# A helical minibinder against a HicB-like antitoxin domain

The surface covered by the binder has two parts: a helical face, where phenylalanine and leucine lie among glutamates, and an adjoining stretch of strands that offers exposed backbone, a tyrosine and further acidic groups. It belongs to a HicB-like antitoxin domain-containing protein from the Patescibacteria group. The binder, 90 residues long, meets it mainly with helices 3 and 4. All structures and outcomes described here are computed predictions, and none has been measured.

Target sequence: MNKKKILNYLIIIEPDERTGTDEPCFSVYCPILGLADSGDTIEEAMANMTELIKFHLESLSKEGEPIPIEKPEKGIIGTLQVPLPKLAKLIPA

Starting binder: MSLLEELRRRLEEIVERFRREAREEGDPEEVVDEVIRAALAGAETVFEFADKRKDDPEVRRMADRVLESKDRRIRRLRREAREERERERQ

Each step mutates the incumbent, meaning the best binder so far, and is judged against it. The starting binder is the first incumbent.

Step 1. R65I changes an arginine in binder helix 4 that forms salt bridges with the target's D37 and E51, hydrogen-bonds to the backbone of N48 and lies against L52. For the R65I variant, the predicted affinity declines sharply. No reliable bound arrangement emerges, and the mutation is dropped. Isoleucine is short and nonpolar, so it presumably leaves the acidic groups and the backbone without their partner.

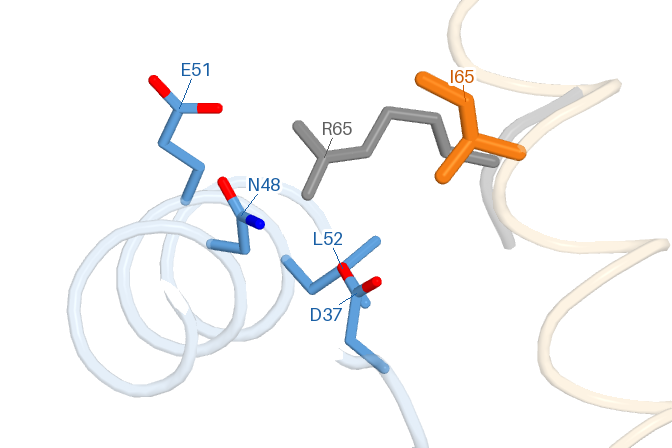
R65I, overlaid on the incumbent's pose near target D37, N48, E51 and L52, with the old side chain gray, the new one orange and target residues blue. The close-ups each come from a single predicted structure, whose polar contacts are dashed; the text counts only contacts that most of the models share.

Step 2. T45L/K70R alters both contact helices. T45, in helix 3, rests against the target's L60, E63 and E65, while K70, in helix 4, hydrogen-bonds to the backbone of target L33 and G34. The variant shows greatly reduced predicted binding. Its placement on the target is uncertain, and it is set aside. Both replacements are larger and could crowd a close fit, but their effects cannot be separated.

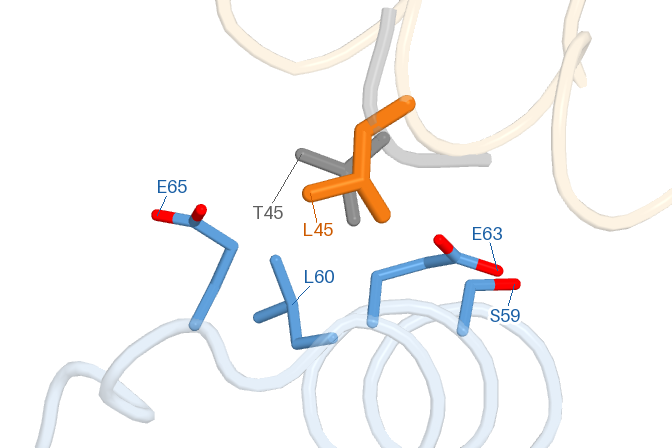
T45L beside target S59, L60, E63 and E65.

Step 3. V66E puts a carboxylate in place of a helix 4 valine that touches the target's F55. The predicted consequence is much weaker binding. The variant has no dependable pose, and valine stays. Burying a charge against an aromatic ring costs hydration, and the acidic surroundings probably add repulsion.

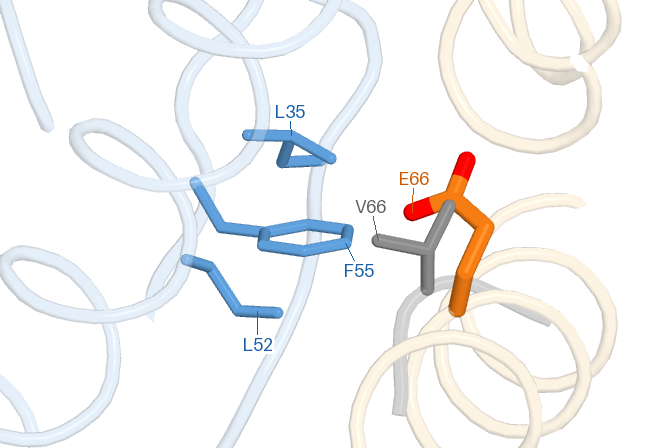
V66E, overlaid on the incumbent's pose, with target L35, L52 and F55.

Step 4. F49I/R72G shrinks two side chains. F49, in helix 3, spreads across the target's F55, E58, S59, K62 and E63, and R72, in helix 4, leans on target A36 and D37. For this variant, the computed affinity falls steeply. The complex is no longer well defined, and neither mutation is kept. Isoleucine covers less surface than phenylalanine, while glycine removes a side chain and tends to destabilize helices. Either could account for the loss.

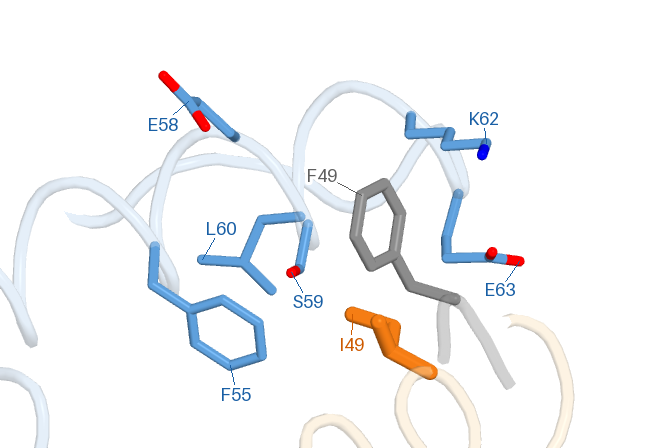
F49I with target F55, E58, S59, L60, K62 and E63.

Step 5. R53Y/R65W replaces two arginines with aromatic residues. R53, in helix 3, forms a salt bridge with the target's E63, and R65 links target D37, E51 and the N48 backbone. The variant shows far poorer predicted binding. It finds no convincing position on the target and is discarded. Given step 1, losing R65 may be enough to explain this, although R53Y could contribute.

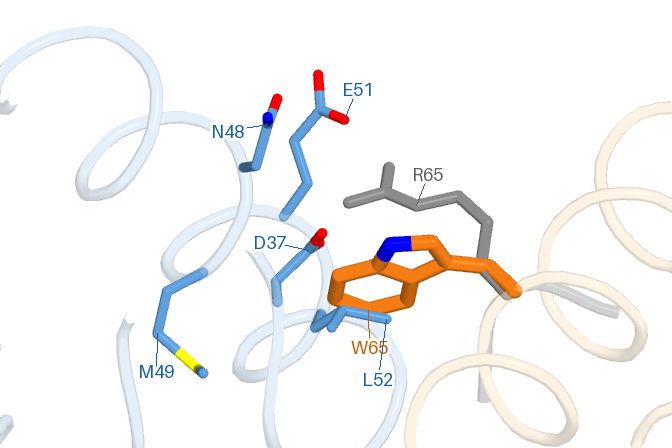
R65W, overlaid on the incumbent's pose, among target D37, N48, M49, E51 and L52.

Step 6. R87S shortens a residue near the end of helix 4 that only grazes the target's A93. In the prediction, binding is preserved. Serine makes no persistent contact, and so marginal a position probably has little to lose. The incumbent is unchanged.

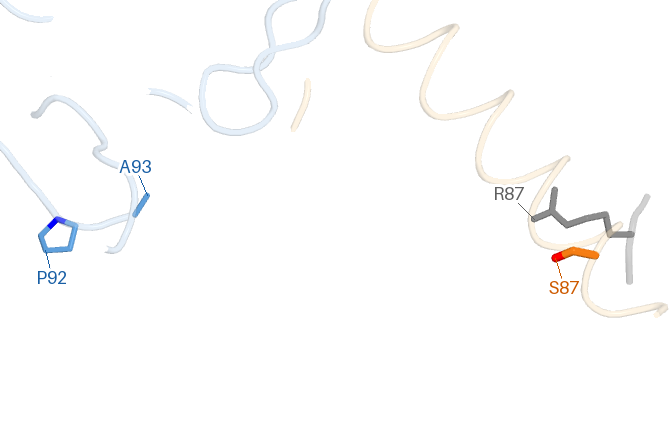
R87S near target P92 and A93.

Step 7. R65K keeps the positive charge at the position that pairs with the target's D37 and E51 and reaches the N48 backbone. For the R65K variant, the predicted affinity drops markedly. No trustworthy pose results, so arginine remains. Charge alone appears insufficient. Arginine's flat guanidinium group reaches farther and donates hydrogen bonds over a wider span than lysine's amine, which likely lets it serve separated partners at once.

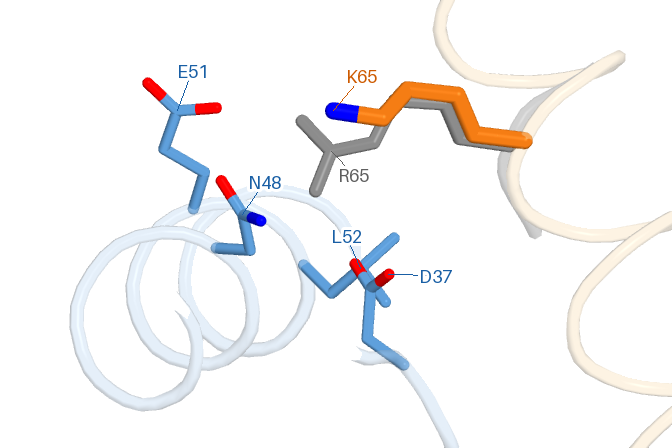
R65K, overlaid on the incumbent's pose, with target D37, N48, E51 and L52.

Step 8. E48R reverses the charge of a helix 3 glutamate that sits close to the target's like-charged E63. The variant shows improved predicted binding and becomes the incumbent. R48 forms salt bridges with target E63 and E65. Exchanging repulsion for attraction at this acidic edge is a plausible source of the gain.

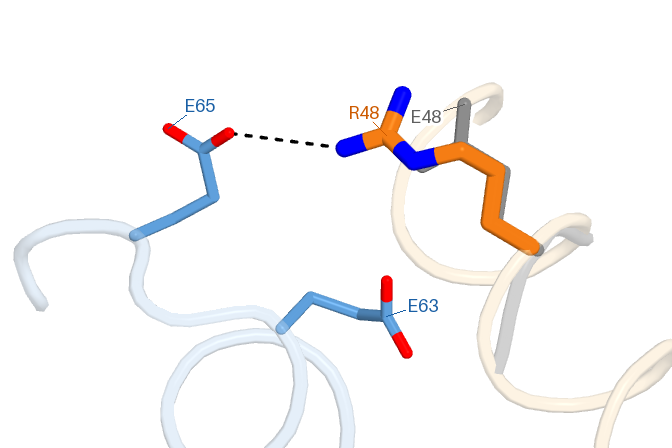
E48R beside target E63 and E65.

Step 9. R76W changes a helix 4 arginine that forms a salt bridge with the target's E14 and lies on Y29. The computed result is essentially unchanged binding. Tryptophan still contacts Y29, and the binder's R79 takes over the pairing with E14, which may offset the lost charge. The mutation is not adopted at this step.

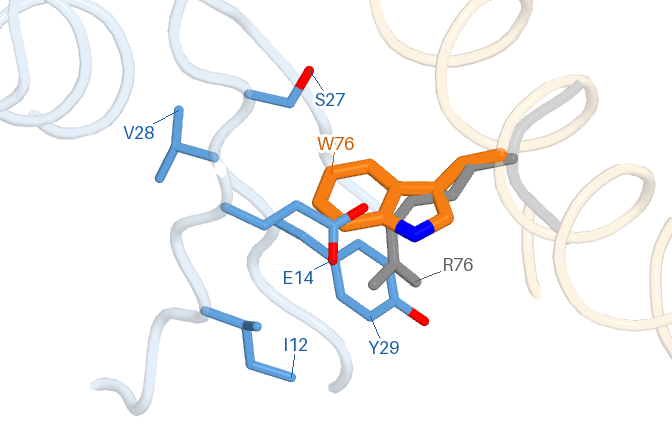
R76W with target I12, E14, S27, V28 and Y29.

Step 10. R73F introduces an aromatic ring where a helix 4 arginine rests on the target's Y29 and G34 without forming a salt bridge. For the R73F variant, the predicted affinity improves. Phenylalanine keeps those contacts and extends them to target P31, L35 and A36. This largely nonpolar patch seems better suited to a ring than to a charged group. The new incumbent carries E48R/R73F.

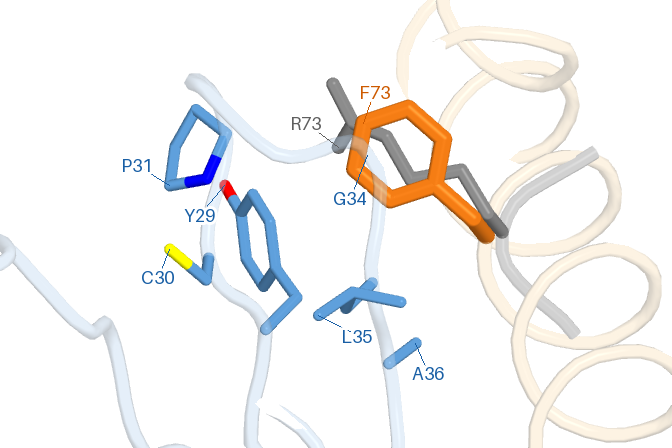
R73F against target Y29, C30, P31, G34, L35 and A36.

Step 11. V59I/R65A enlarges a helix 4 valine that touches the target's F55 and truncates the arginine held by target D37, E51 and N48. The variant shows severely reduced predicted binding. Its bound position is unresolved, and it is rejected. Alanine, like the other replacements at 65, cannot reproduce arginine's polar network. That likely suffices as an explanation and leaves the effect of V59I unknown.

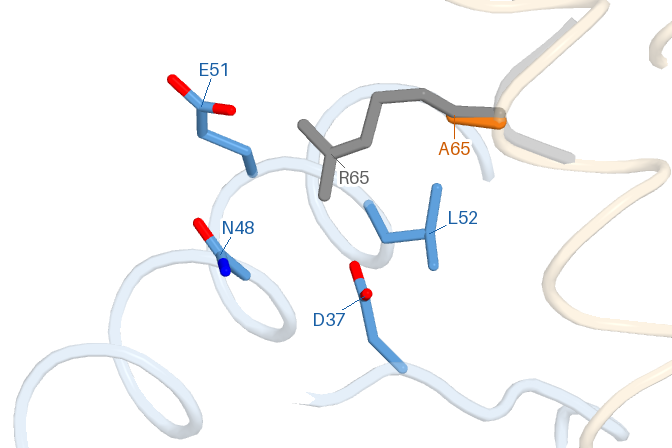
R65A, overlaid on the incumbent's pose, with target D37, N48, E51 and L52.

Step 12. R48Q neutralizes the helix 3 residue now paired with the target's E63 and E65. Binding is predicted to be preserved. Glutamine merely brushes E63, so the salt bridges appear dispensable in this incumbent, perhaps because water competes for such pairs at an interface rim. R48 is retained.

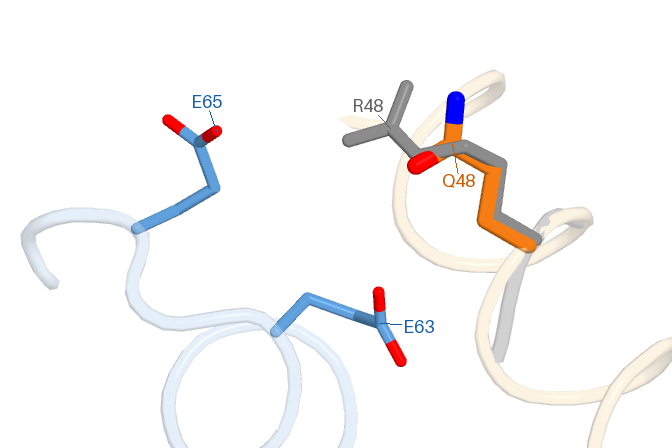
R48Q near target E63 and E65.

Step 13. R53W places a bulky ring in helix 3, where arginine by now has only glancing contact with the target's K62 and E63. For the R53W variant, the modelled affinity holds steady. Tryptophan has no lasting target partner and is not kept. This tolerance of an aromatic residue fits the suggestion that position 65 caused the loss in step 5.

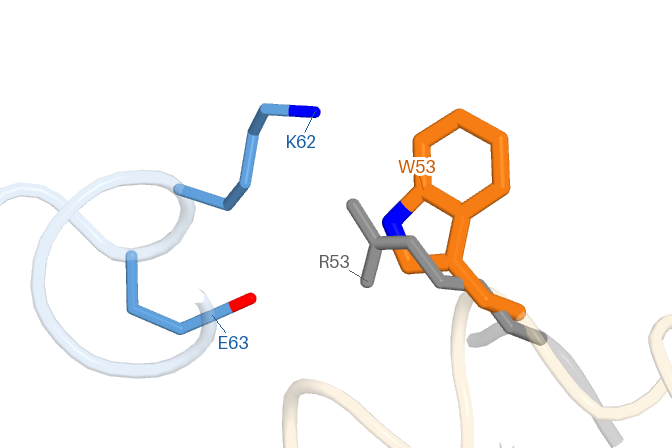
R53W near target K62 and E63.

Step 14. K70W/R79P changes two basic residues in helix 4. K70 hydrogen-bonds to the backbone of the target's L33 and G34, and R79 forms a salt bridge with target D16. The variant shows much weaker predicted binding and is abandoned. W70 only skims target G34 and L35, and P79 has no stable contact, although the binder's R61 gains a salt bridge with target E51. The lost backbone bonds, a helix distorted by proline, or both may be responsible.

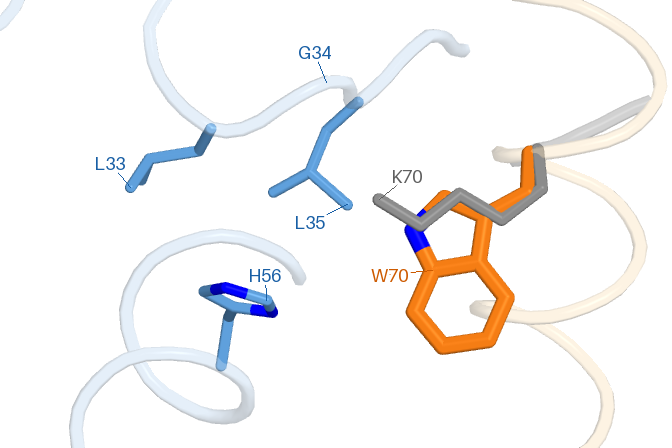
K70W beside target L33, G34, L35 and H56.

Step 15. R79Y by itself replaces the arginine paired with the target's D16. The predicted consequence is little change in binding. Tyrosine does not engage the target, the binder's F73 loses touch with target Y29, and its R61 again pairs with target E51. The incumbent stands. The D16 salt bridge seems expendable, so its removal alone is unlikely to explain step 14.

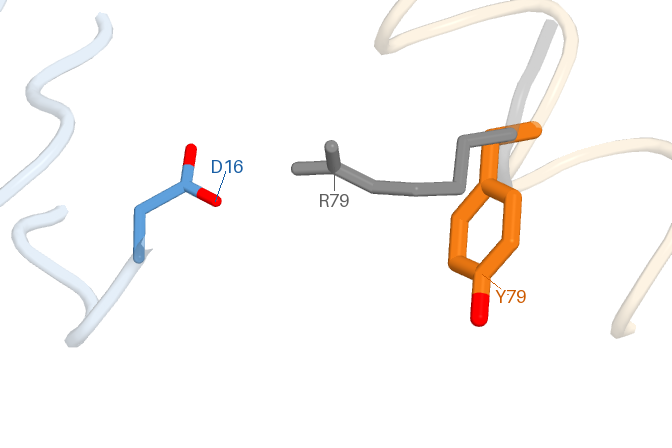
R79Y near target D16.

Step 16. R48E restores the original glutamate in place of the arginine that bridges to the target's E63 and E65. For the R48E variant, the predicted affinity stays about level. E48 once more faces the like charge of E63, while the binder's R61 pairs with target E51. That pairing, or the presence of F73, may cushion the change, but the contacts do not settle it. R48 stays, though its advantage in step 8 now looks dependent on context.

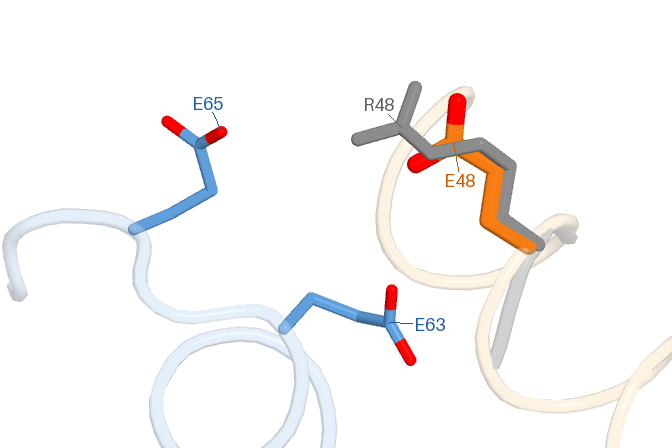
R48E beside target E63 and E65.

Step 17. V32L lengthens a helix 2 side chain that has no regular contact with the target. The variant shows unchanged predicted binding. Leucine likewise stays clear of the interface, which probably explains the result, and valine is retained.

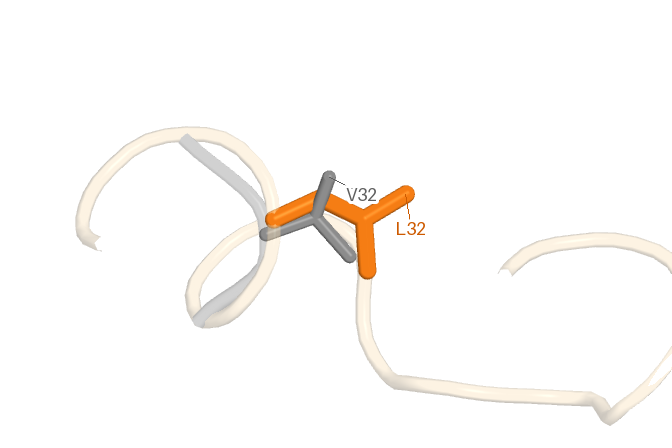
V32L, with no target residue close enough to be drawn.

Step 18. A39T/R76W changes a helix 2 alanine that lightly touches the target's G34, together with the helix 4 arginine that pairs with target E14 and both packs against and hydrogen-bonds to Y29. The predicted consequence is strengthened binding, and the variant becomes the incumbent. T39 still only grazes G34, whereas W76 covers target I12 and Y29 and hydrogen-bonds to E14. The binder's R61 pairs with target E51, and its F73 gives up target Y29 and A36. An indole suits a site that mixes nonpolar surface with a hydrogen-bond acceptor. However, R76W alone was neutral in step 9, before F73 was present, and A39T is never tested alone, so neither can take sole credit.

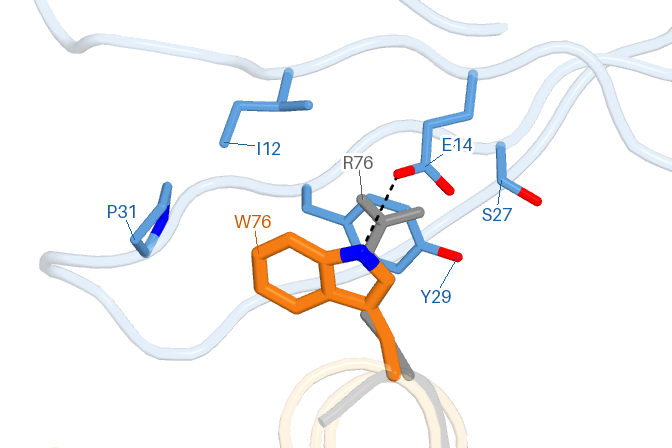
R76W with target I12, E14, S27, Y29 and P31.

The best design overall carries A39T/E48R/R73F/R76W. Its predicted binding is far better than that of the starting binder, and its interface is modelled with confidence.

Final binder: MSLLEELRRRLEEIVERFRREAREEGDPEEVVDEVIRATLAGAETVFRFADKRKDDPEVRRMADRVLESKDRFIRWLRREAREERERERQ

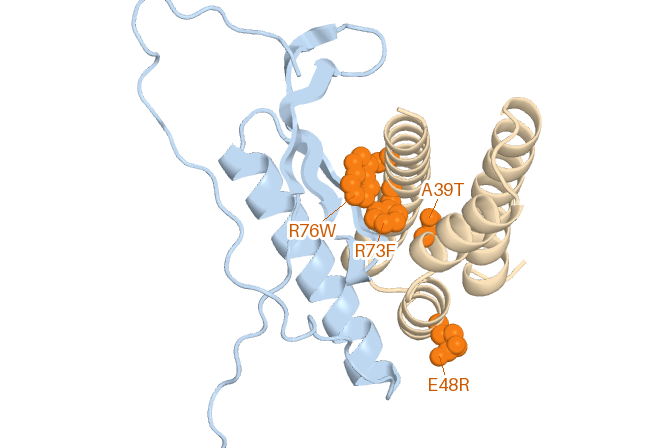
The final complex, with the target pale blue, the binder pale orange and side chains that differ from the start shown as orange spheres.

On the target's helical face, the predictions favor a nonpolar cover for F55, supplied by the binder's V46, F49, V59, M62 and V66. Beside it they favor arginine at binder position 65, spanning target D37, E51 and the N48 backbone. The binder's S69 and K70 hydrogen-bond to exposed target backbone. T45, F49, K70 and R72 are prudent to keep, although the evidence against changing them comes only from paired mutations.

Toward the strands, the predictions favor phenylalanine at binder position 73, over target P31, G34 and L35. Tryptophan at 76, over target I12 and Y29, is favored in the company of T39 and F73. Arginine at 48 complements the target's acidic rim but appears optional once F73 is present, and binder positions 32, 53, 79 and 87 tolerate the single mutations tried.

The predictions most clearly disfavor replacing the binder's R65, even with lysine, and placing a negative charge at 66 against the target's F55. Glycine and proline within helix 4 are also best avoided, on general chemical grounds and because the variants containing them are predicted to bind far more weakly.